Scientist: How does a helical minibinder grip exposed strands where greasy side chains sit among polar and charged ones? That is the problem posed by the head-tail adaptor protein from Xanthobacter.

The target is: MSAIAALRQRLTHQTCVDLADGAGGTSHAFLSVEQMWGAVETVATEFGVSEERPRAAHGVRITVRAPHTIAPGDRLLLGARVFQVEAVTDADGRGRFSRCHCREEQP

The starting binder is: QRLSPAERRVLTEIVRNAPQLARRRGTVEGAKRTLKKMLRNFREHGSPEAPLSPRAMAIGEEFYEALIAAFDEGDAAVERVVREFLAIVERASQ

Computed backbone of the complex, before any changes:
């Protein structure tokens, strides 16, 4: 099974940009880059250690086709689901697919 | 007519940040391909942050087209396009 056949979910890539708001703080905005097909997979985190498990975030791996500009700090959206990108690695060893290591935040 | 505050914010963010986002590719050719993808996405979907009027859409499209051309000329041309379009957005907001 090729990775292309598994890429059936429509994602929106957004990059985080910092804005100076003039009130002494820094706010963040997201700039939409493109939509793309991807495969979203939940990564098992920890079993048997429930009191230490983060409730607000879950490990997710998202595979997309190269080329793209996804970088750590960006996010990927699937409808209302938000995935914060923490790392991007080569999924196939040949630069054709990338694996985005993400955490999913609750709405 | 005048750009809404949300339209002004969206276009300002695009103008300020698109060049450095495109430069993530590391080459002029890669940057231009990224900008063409961003232009296509902008034409098809506008902005998830706010609905955009036809005037706001036109300004954003013209910016992306000018920026793509400026990448062939070099960094000074890119900076000029950014300055010009920040002024255009400001004028359209008055």
């Amino acid at each position: 099974m090729s990775a292309i056949a598994a890429l059936r979910q429509r994602l929106t890539h957004q990059t985080c940009v910092d804005l100076a708001d003039g009130a002494g703080g820094t706010s963040h905005a997201f700039l939409s880059v493109e939509q793309m097909w991807g495969a979203v997979e939940t990564v098992a985190t920890e079993f048997g250690v429930s009191e230490e498990r983060p409730r607000a975030a879950h490990g997710v791996r998202i595979t997309v086709r190269a080329p793209h500009t996804i970088a750590p700090g960006d996010r990927l959206l699937l409808g209302a689901r938000v995935f914060q990108v923490e790392a991007v690695t080569d999924a196939d060893g040949r630069g054709r697919f990338s694996r985005c290591h993400c955490r999913e935040e609750q709405p | 007519q005048r750009l809404s505050p949300a339209e002004r914010r969206v276009l300002t963010e695009i103008v300020r940040n698109a060049p450095q986002l495109a430069r993530r590719r590391g080459t002029v050719e890669g940057a231009k391909r990224t900008l063409k993808k961003m232009l296509r996405n902008f034409r098809e979907h506008g902005s998830p942050e706010a609905p955009l009027s036809p005037r706001a859409m036109a300004i954003g499209e013209e910016f992306y087209e000018a920026l793509i051309a400026a990448f062939d000329e070099g960094d000074a041309a890119v900076e000029r396009v950014v300055r010009e379009f920040l002024a255009i957005v400001e004028r359209a907001s008055q």

Colleague: Every structure and change in binding here is computed, not measured. Mutations are always in the binder, and each candidate is compared with the baseline, the best design so far.

Scientist: Take R24F+T34Y. Arg24, in helix 1, hydrogen-bonds to the target's Thr15 and Thr69 backbone and forms a salt bridge with its Asp74. Thr34, in helix 2, rests against target Thr69. Would this candidate bind more strongly or more weakly?

Colleague: Far more weakly, the prediction says. No reliable pose emerges. Two aromatic rings may crowd the area around target Thr69, though neither can be blamed alone.

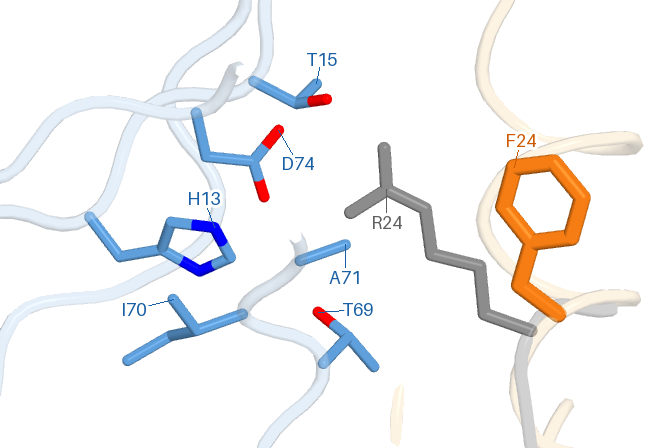
R24F laid onto the baseline pose, with the old side chain gray, the new one orange, and target residues including Thr15, Thr69 and Asp74 blue. Throughout, dashed lines are the polar contacts of just the one model drawn; the discussion ignores those that don't recur across predictions.

Scientist: Met38, in helix 2, lies against target Leu31 and Val33. Is the M38L variant a weaker or stronger partner?

Colleague: Much weaker, as modelled, and its placement is uncertain. Leucine is also hydrophobic, so the patch probably needs methionine's reach and unbranched flexibility.

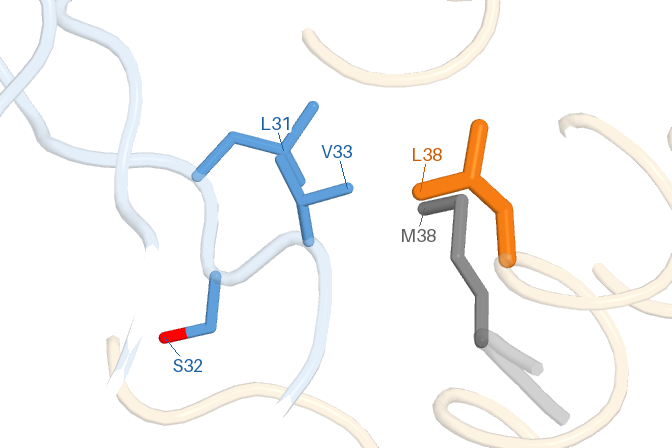
M38L beside target Leu31, Ser32 and Val33.

Scientist: In helix 1, Arg9 grazes target Leu19 and Ala29, while Leu21 meets target Thr15 and Val33. Does R9L+L21F+M38Q, which also replaces that methionine, leave binding unchanged?

Colleague: No, predicted binding drops sharply, with no dependable pose. A polar glutamine on the greasy patch or a ring at 21 could be responsible.

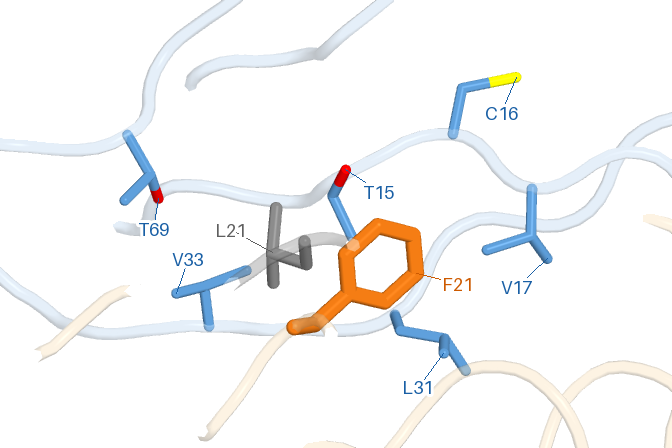
L21F near target Thr15, Val17, Leu31 and Val33.

Scientist: R24W alone replaces the arginine linked to target Thr15, Thr69 and Asp74. Would ordering it give me a better binder?

Colleague: No, a far worse one is expected. It finds no convincing position, perhaps because the rigid indole is too bulky for this polar edge.

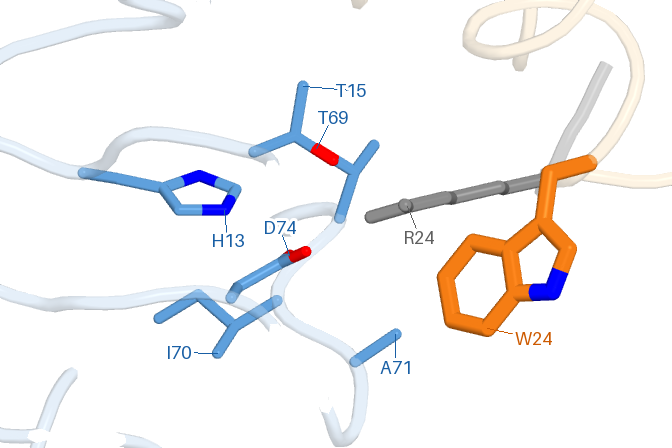
R24W laid onto the baseline pose, near target Thr15, Thr69 and Asp74.

Scientist: Lys37, in helix 2, lies along target Glu34, pairs with its charge and hydrogen-bonds to the target's Pro67 backbone. Does K37L bind more tightly than the baseline?

Colleague: No, less tightly, by prediction. The new contacts are uncertain, but leucine's side chain offers neither charge nor hydrogen bonds, which plausibly explains the loss.

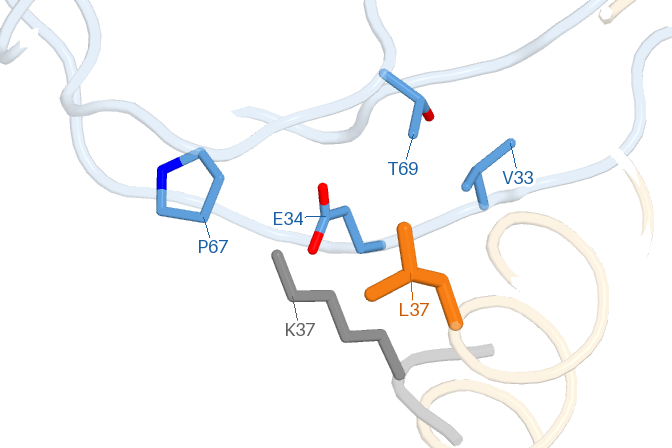
K37L with target Val33, Glu34, Pro67 and Thr69.

Scientist: What is your verdict on M38W, at the methionine covering target Leu31 and Val33: a help, a hindrance or neither?

Colleague: A predicted hindrance, though milder than leucine. The pose is again unresolved; extra hydrophobic surface apparently cannot substitute for methionine's shape.

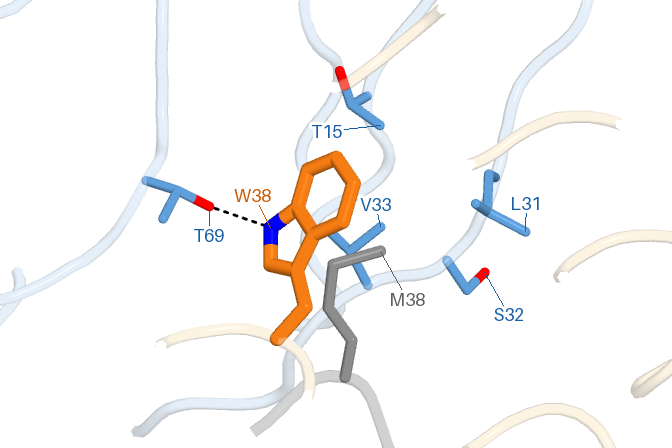
M38W among target Thr15, Leu31, Val33 and Thr69.

Scientist: R24E reverses the charge facing target Asp74, next to its Thr15 and Thr69. Would that be a stronger or weaker candidate?

Colleague: Neither; it is computed to be about equivalent, so the baseline stays. Glu24 makes no lasting contact, and binder Thr34 leaves target Thr69. Arginine's bonds thus look dispensable, suggesting that the rings at 24 suffer from their bulk.

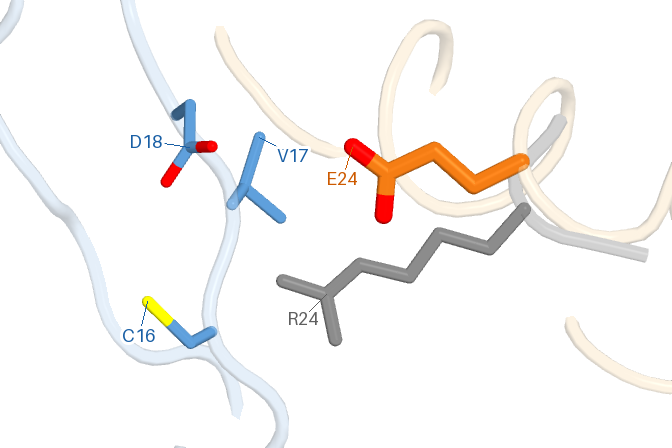
R24E with the old binder laid onto the new pose, near target Cys16, Val17 and Asp18.

Scientist: Q1S+L21A changes the terminal Gln1, which has no regular target partner, and Leu21, which touches target Thr15 and Val33. Is this a weaker or stronger partner?

Colleague: Far stronger, it appears from the prediction, and it becomes the baseline. Ala21 just brushes target Thr15, Val17 and Leu31. Binder Glu13, Lys37 and Pro48 gain contact with target Ala29, Val33 and Leu77 respectively, while binder Thr34 loses target Thr69. A smaller residue at 21 may let the helices settle better, although Ser1, still without a partner, is not assessed separately.

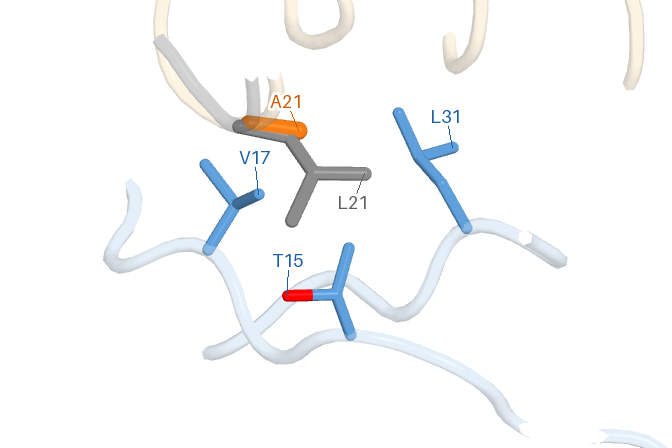
L21A with the old binder laid onto the new pose, beside target Thr15, Val17 and Leu31.

Scientist: In this baseline, His45 of helix 2 touches target Gln35 and hydrogen-bonds to it. Does H45L leave binding unchanged?

Colleague: No, modelled binding goes down. Leu45 still leans on target Gln35, so the missing hydrogen bond is the likely cost.

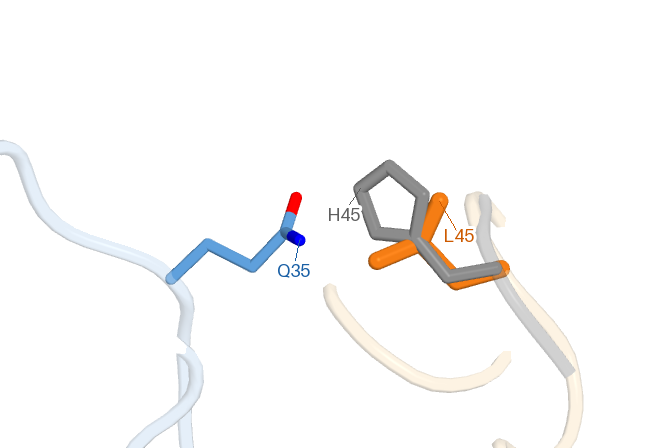
H45L beside target Gln35.

Scientist: Consider K37Q+M38F+E49W. Lys37 contacts target Val33 and pairs with its Glu34, Met38 covers target Leu31 and Val33, and Glu49, in a loop, pairs with target Arg75. Would I be ordering a better binder?

Colleague: No, a much worse one, as predicted, with no trustworthy pose. Removing the salt-bridging charges and stiffening position 38 could each contribute.

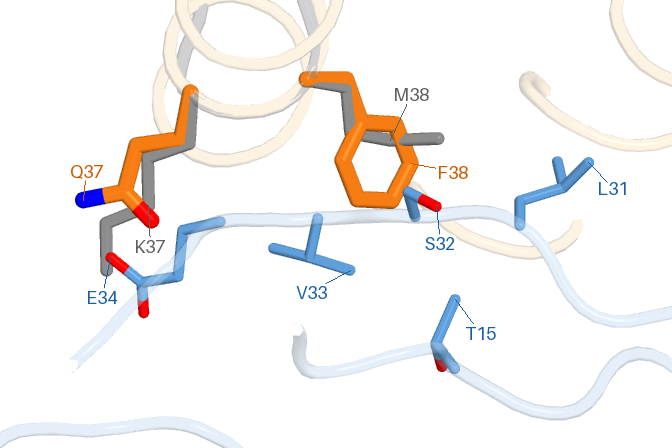
K37Q+M38F laid onto the baseline pose, near target Leu31, Val33 and Glu34.

Scientist: Gln20, in helix 1, sits against target Val17, and His45 bonds to target Gln35. Does Q20V+H45S bind more tightly than the baseline?

Colleague: No, far less tightly in the model. Val20 keeps target Val17, but Ser45 hardly reaches target Gln35. Binder Arg25 trades the target's Thr69 for its Thr15 and Asp74, and Lys37 picks up target Thr69. Meanwhile binder Arg24 loses its bond to target Thr15, and Glu13 leaves target Ala29. Either mutation might drive this rearrangement.

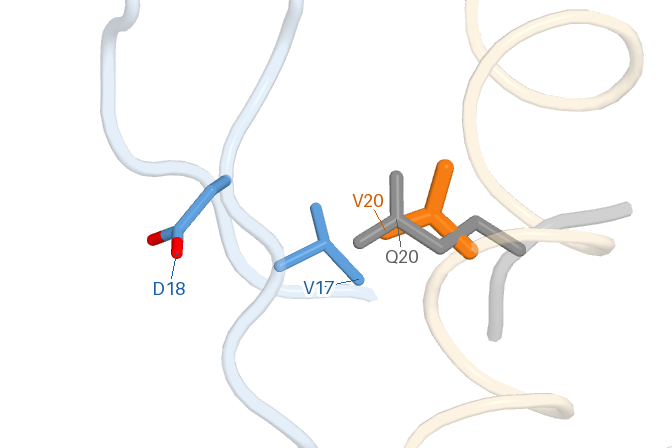
Q20V beside target Val17 and Asp18.

Scientist: Along helix 1, Glu13 meets target Ala29, Ala18 skims target Leu31, and Arg25 rests on target Thr69. Is E13D+A18P+R25E a help, a hindrance or neither?

Colleague: A large predicted hindrance, leaving no clear pose. Proline is a natural suspect because it interrupts helical hydrogen bonding, but its effect is not isolated.

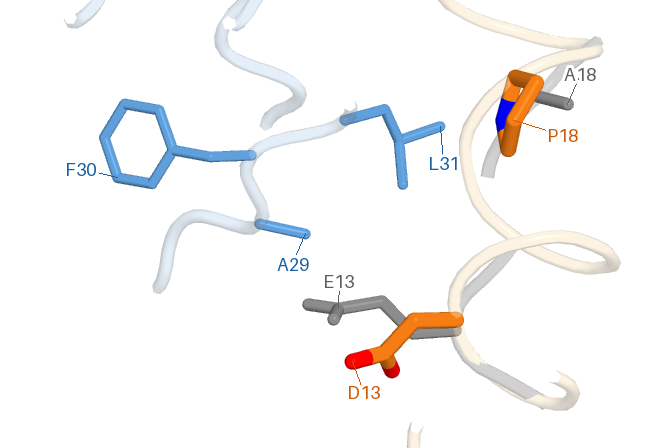
E13D+A18P laid onto the baseline pose, by target Ala29, Phe30 and Leu31.

Scientist: E13L+A18E+N41M changes those same neighbours of target Ala29 and Leu31, plus Asn41 in helix 2, which contacts target Val33 and Glu34. A stronger or weaker candidate?

Colleague: Far weaker, the calculation suggests. The binder cannot be placed reliably. Forcing a charged Glu18 against greasy target Leu31 is one possible cause.

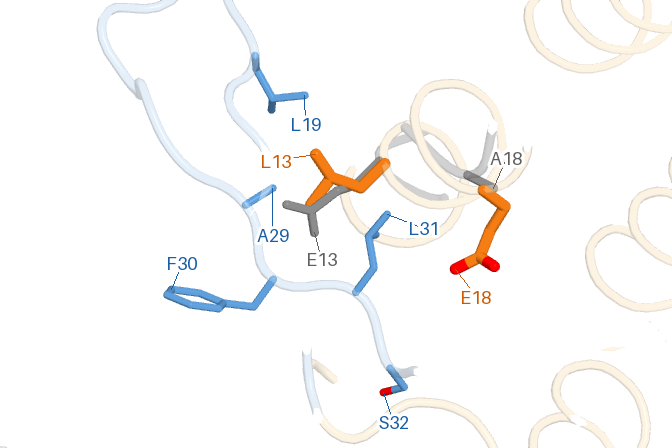
E13L+A18E near target Leu19, Ala29 and Leu31.

Scientist: Glu61, in helix 3, has no persistent contact with the target. Is E61I a weaker or stronger partner?

Colleague: Stronger, by prediction, so it joins the baseline. Ile61 also stays off the target, while binder Gln20 gains a hydrogen bond to the target's Asp18 backbone. Contacts at 61 don't explain this; the effect may be indirect.

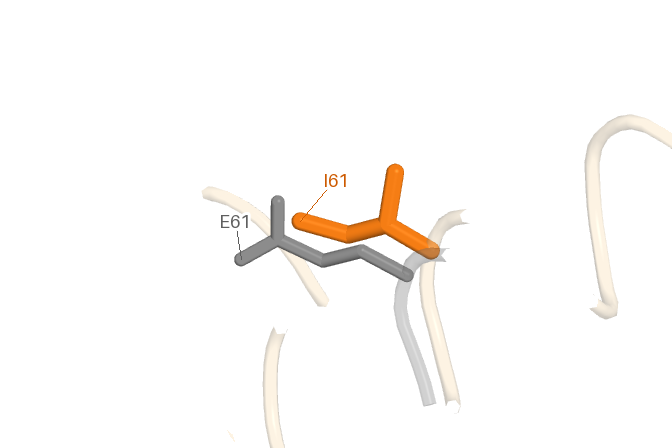
E61I, with no target residue close enough to draw.

Scientist: Glu13 touches target Ala29, Asn17 in helix 1 touches target Val17, and Thr34 now lacks a steady partner. Does E13D+N17G+T34L leave binding unchanged?

Colleague: No, computed binding goes up, and all three carry forward. Asp13 contacts target Leu19 and Ala29, Gly17 lightly brushes the strands, and Leu34 reaches target Val33. Binder Arg16 gains contact with target Leu19 and a hydrogen bond to its Ala20 backbone, while Arg24 loses its salt bridge to target Asp74. Shorter side chains may bring helix 1 closer as leucine adds hydrophobic contact, but the credit belongs to the set.

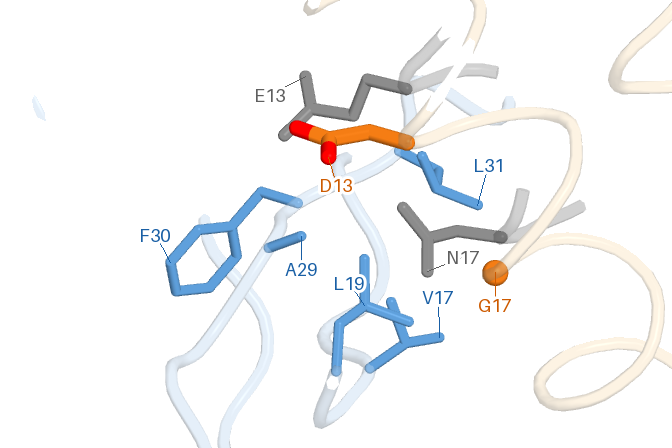
E13D+N17G with target Val17, Leu19, Ala29 and Leu31.

Scientist: Gly17 only skims target Val17, Leu19 and Leu31, and Arg25 lies on target Thr69. Would ordering G17F+R25Y give me a better binder?

Colleague: No, a roughly equivalent one is expected, and the baseline stands. Phe17 spreads over those strand residues and target Ser27, His28 and Ala29, while Tyr25 keeps target Thr69. Binder Gln20 and Ala21 add packing, but Asp13 and Arg16 lose target Leu19, and Arg16 its backbone bond. Gains and losses seem to cancel.

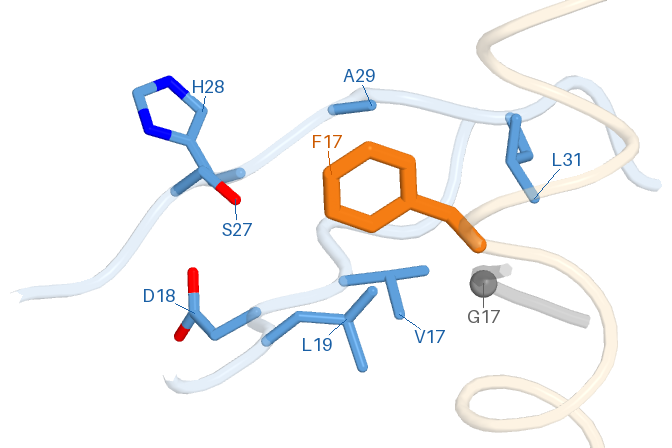
G17F among target Val17, Leu19, Ser27, His28, Ala29 and Leu31.

Scientist: G17Y+A21Y+N41R replaces that glycine, the alanine grazing target Thr15 and Val17, and the asparagine on target Val33 and Glu34. Does it bind more tightly than the baseline?

Colleague: No, it is predicted to bind far less tightly. Both tyrosines lie against the strands, and Arg41 meets target Ser32 and Glu34. But binder positions 34 and 41 lose target Val33, Asp13 loses target Leu19, and Arg16 loses its backbone bond. Since a ring can be tolerated at 17, bulk at 21 or 41 is the likelier trouble.

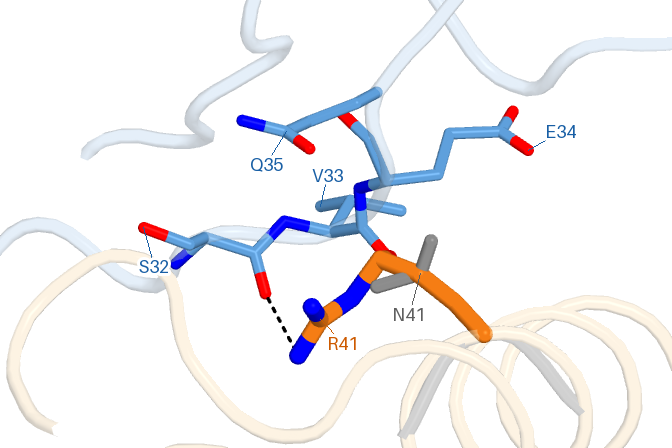
N41R with the old binder laid onto the new pose, near target Ser32, Val33, Glu34 and Gln35.

Scientist: Asp13 contacts target Leu19 and Ala29, and Arg25 target Thr69. Your verdict on D13A+R25E: a help, a hindrance or neither?

Colleague: Neither, really, in the prediction, so the baseline is kept. Ala13 and Glu25 retain only glancing contacts, suggesting that neither old side chain is essential. That also points further toward proline as the problem in E13D+A18P+R25E.

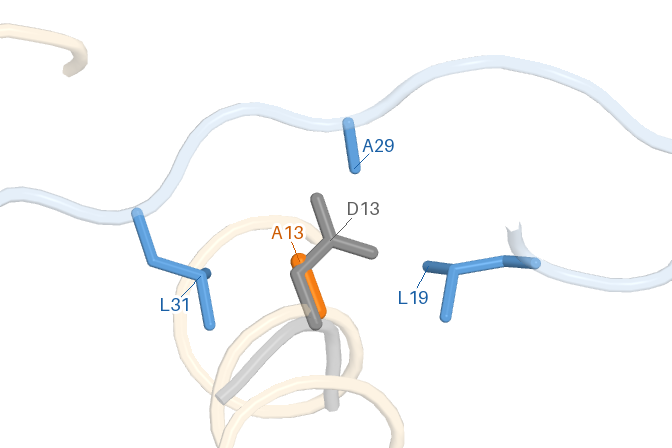
D13A beside target Leu19, Ala29 and Leu31.

Scientist: Which candidate ranks best overall?

Colleague: The one carrying Q1S+E13D+N17G+L21A+T34L+E61I. It is predicted to bind far better than the start, with a confidently modelled interface.

Its sequence is: SRLSPAERRVLTDIVRGAPQAARRRGTVEGAKRLLKKMLRNFREHGSPEAPLSPRAMAIGIEFYEALIAAFDEGDAAVERVVREFLAIVERASQ

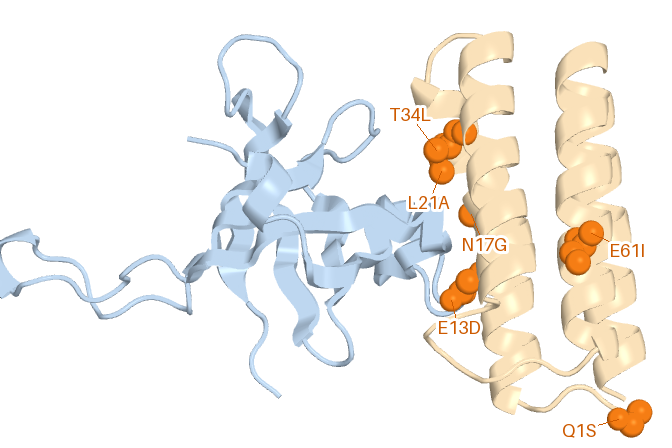
The whole final complex, with the target pale blue, the binder pale orange, and side chains that differ from the start as orange spheres.

Scientist: So what does this target want from a binder?

Colleague: The predictions favor well-fitted hydrophobic cover with polar contacts around it. At the centre, they favor flexible Met38 over target Leu31 and Val33, flanked by binder Leu34 and Asn41. At the rim, they favor a positive residue at binder position 37 for target Glu34 and a hydrogen-bonding histidine at 45 for target Gln35. The binder's loop adds Pro48 against target Leu77 and an acidic Glu49 opposite target Arg75.

On helix 1, the improved candidates have a small residue at 21, while the longer Arg16, Gln20 and Arg24 end up hydrogen-bonding to the target backbone at Ala20, Asp18 and Cys16. Binder positions 13, 17 and 25 look more forgiving, as does the charge at 24.

The predictions argue against aromatic rings at 24, replacing Met38, and leucine at 37 or 45. Less certainly, because these come only in combinations, they also disfavor rings at 21, long side chains at 41, and proline or glutamate at 18.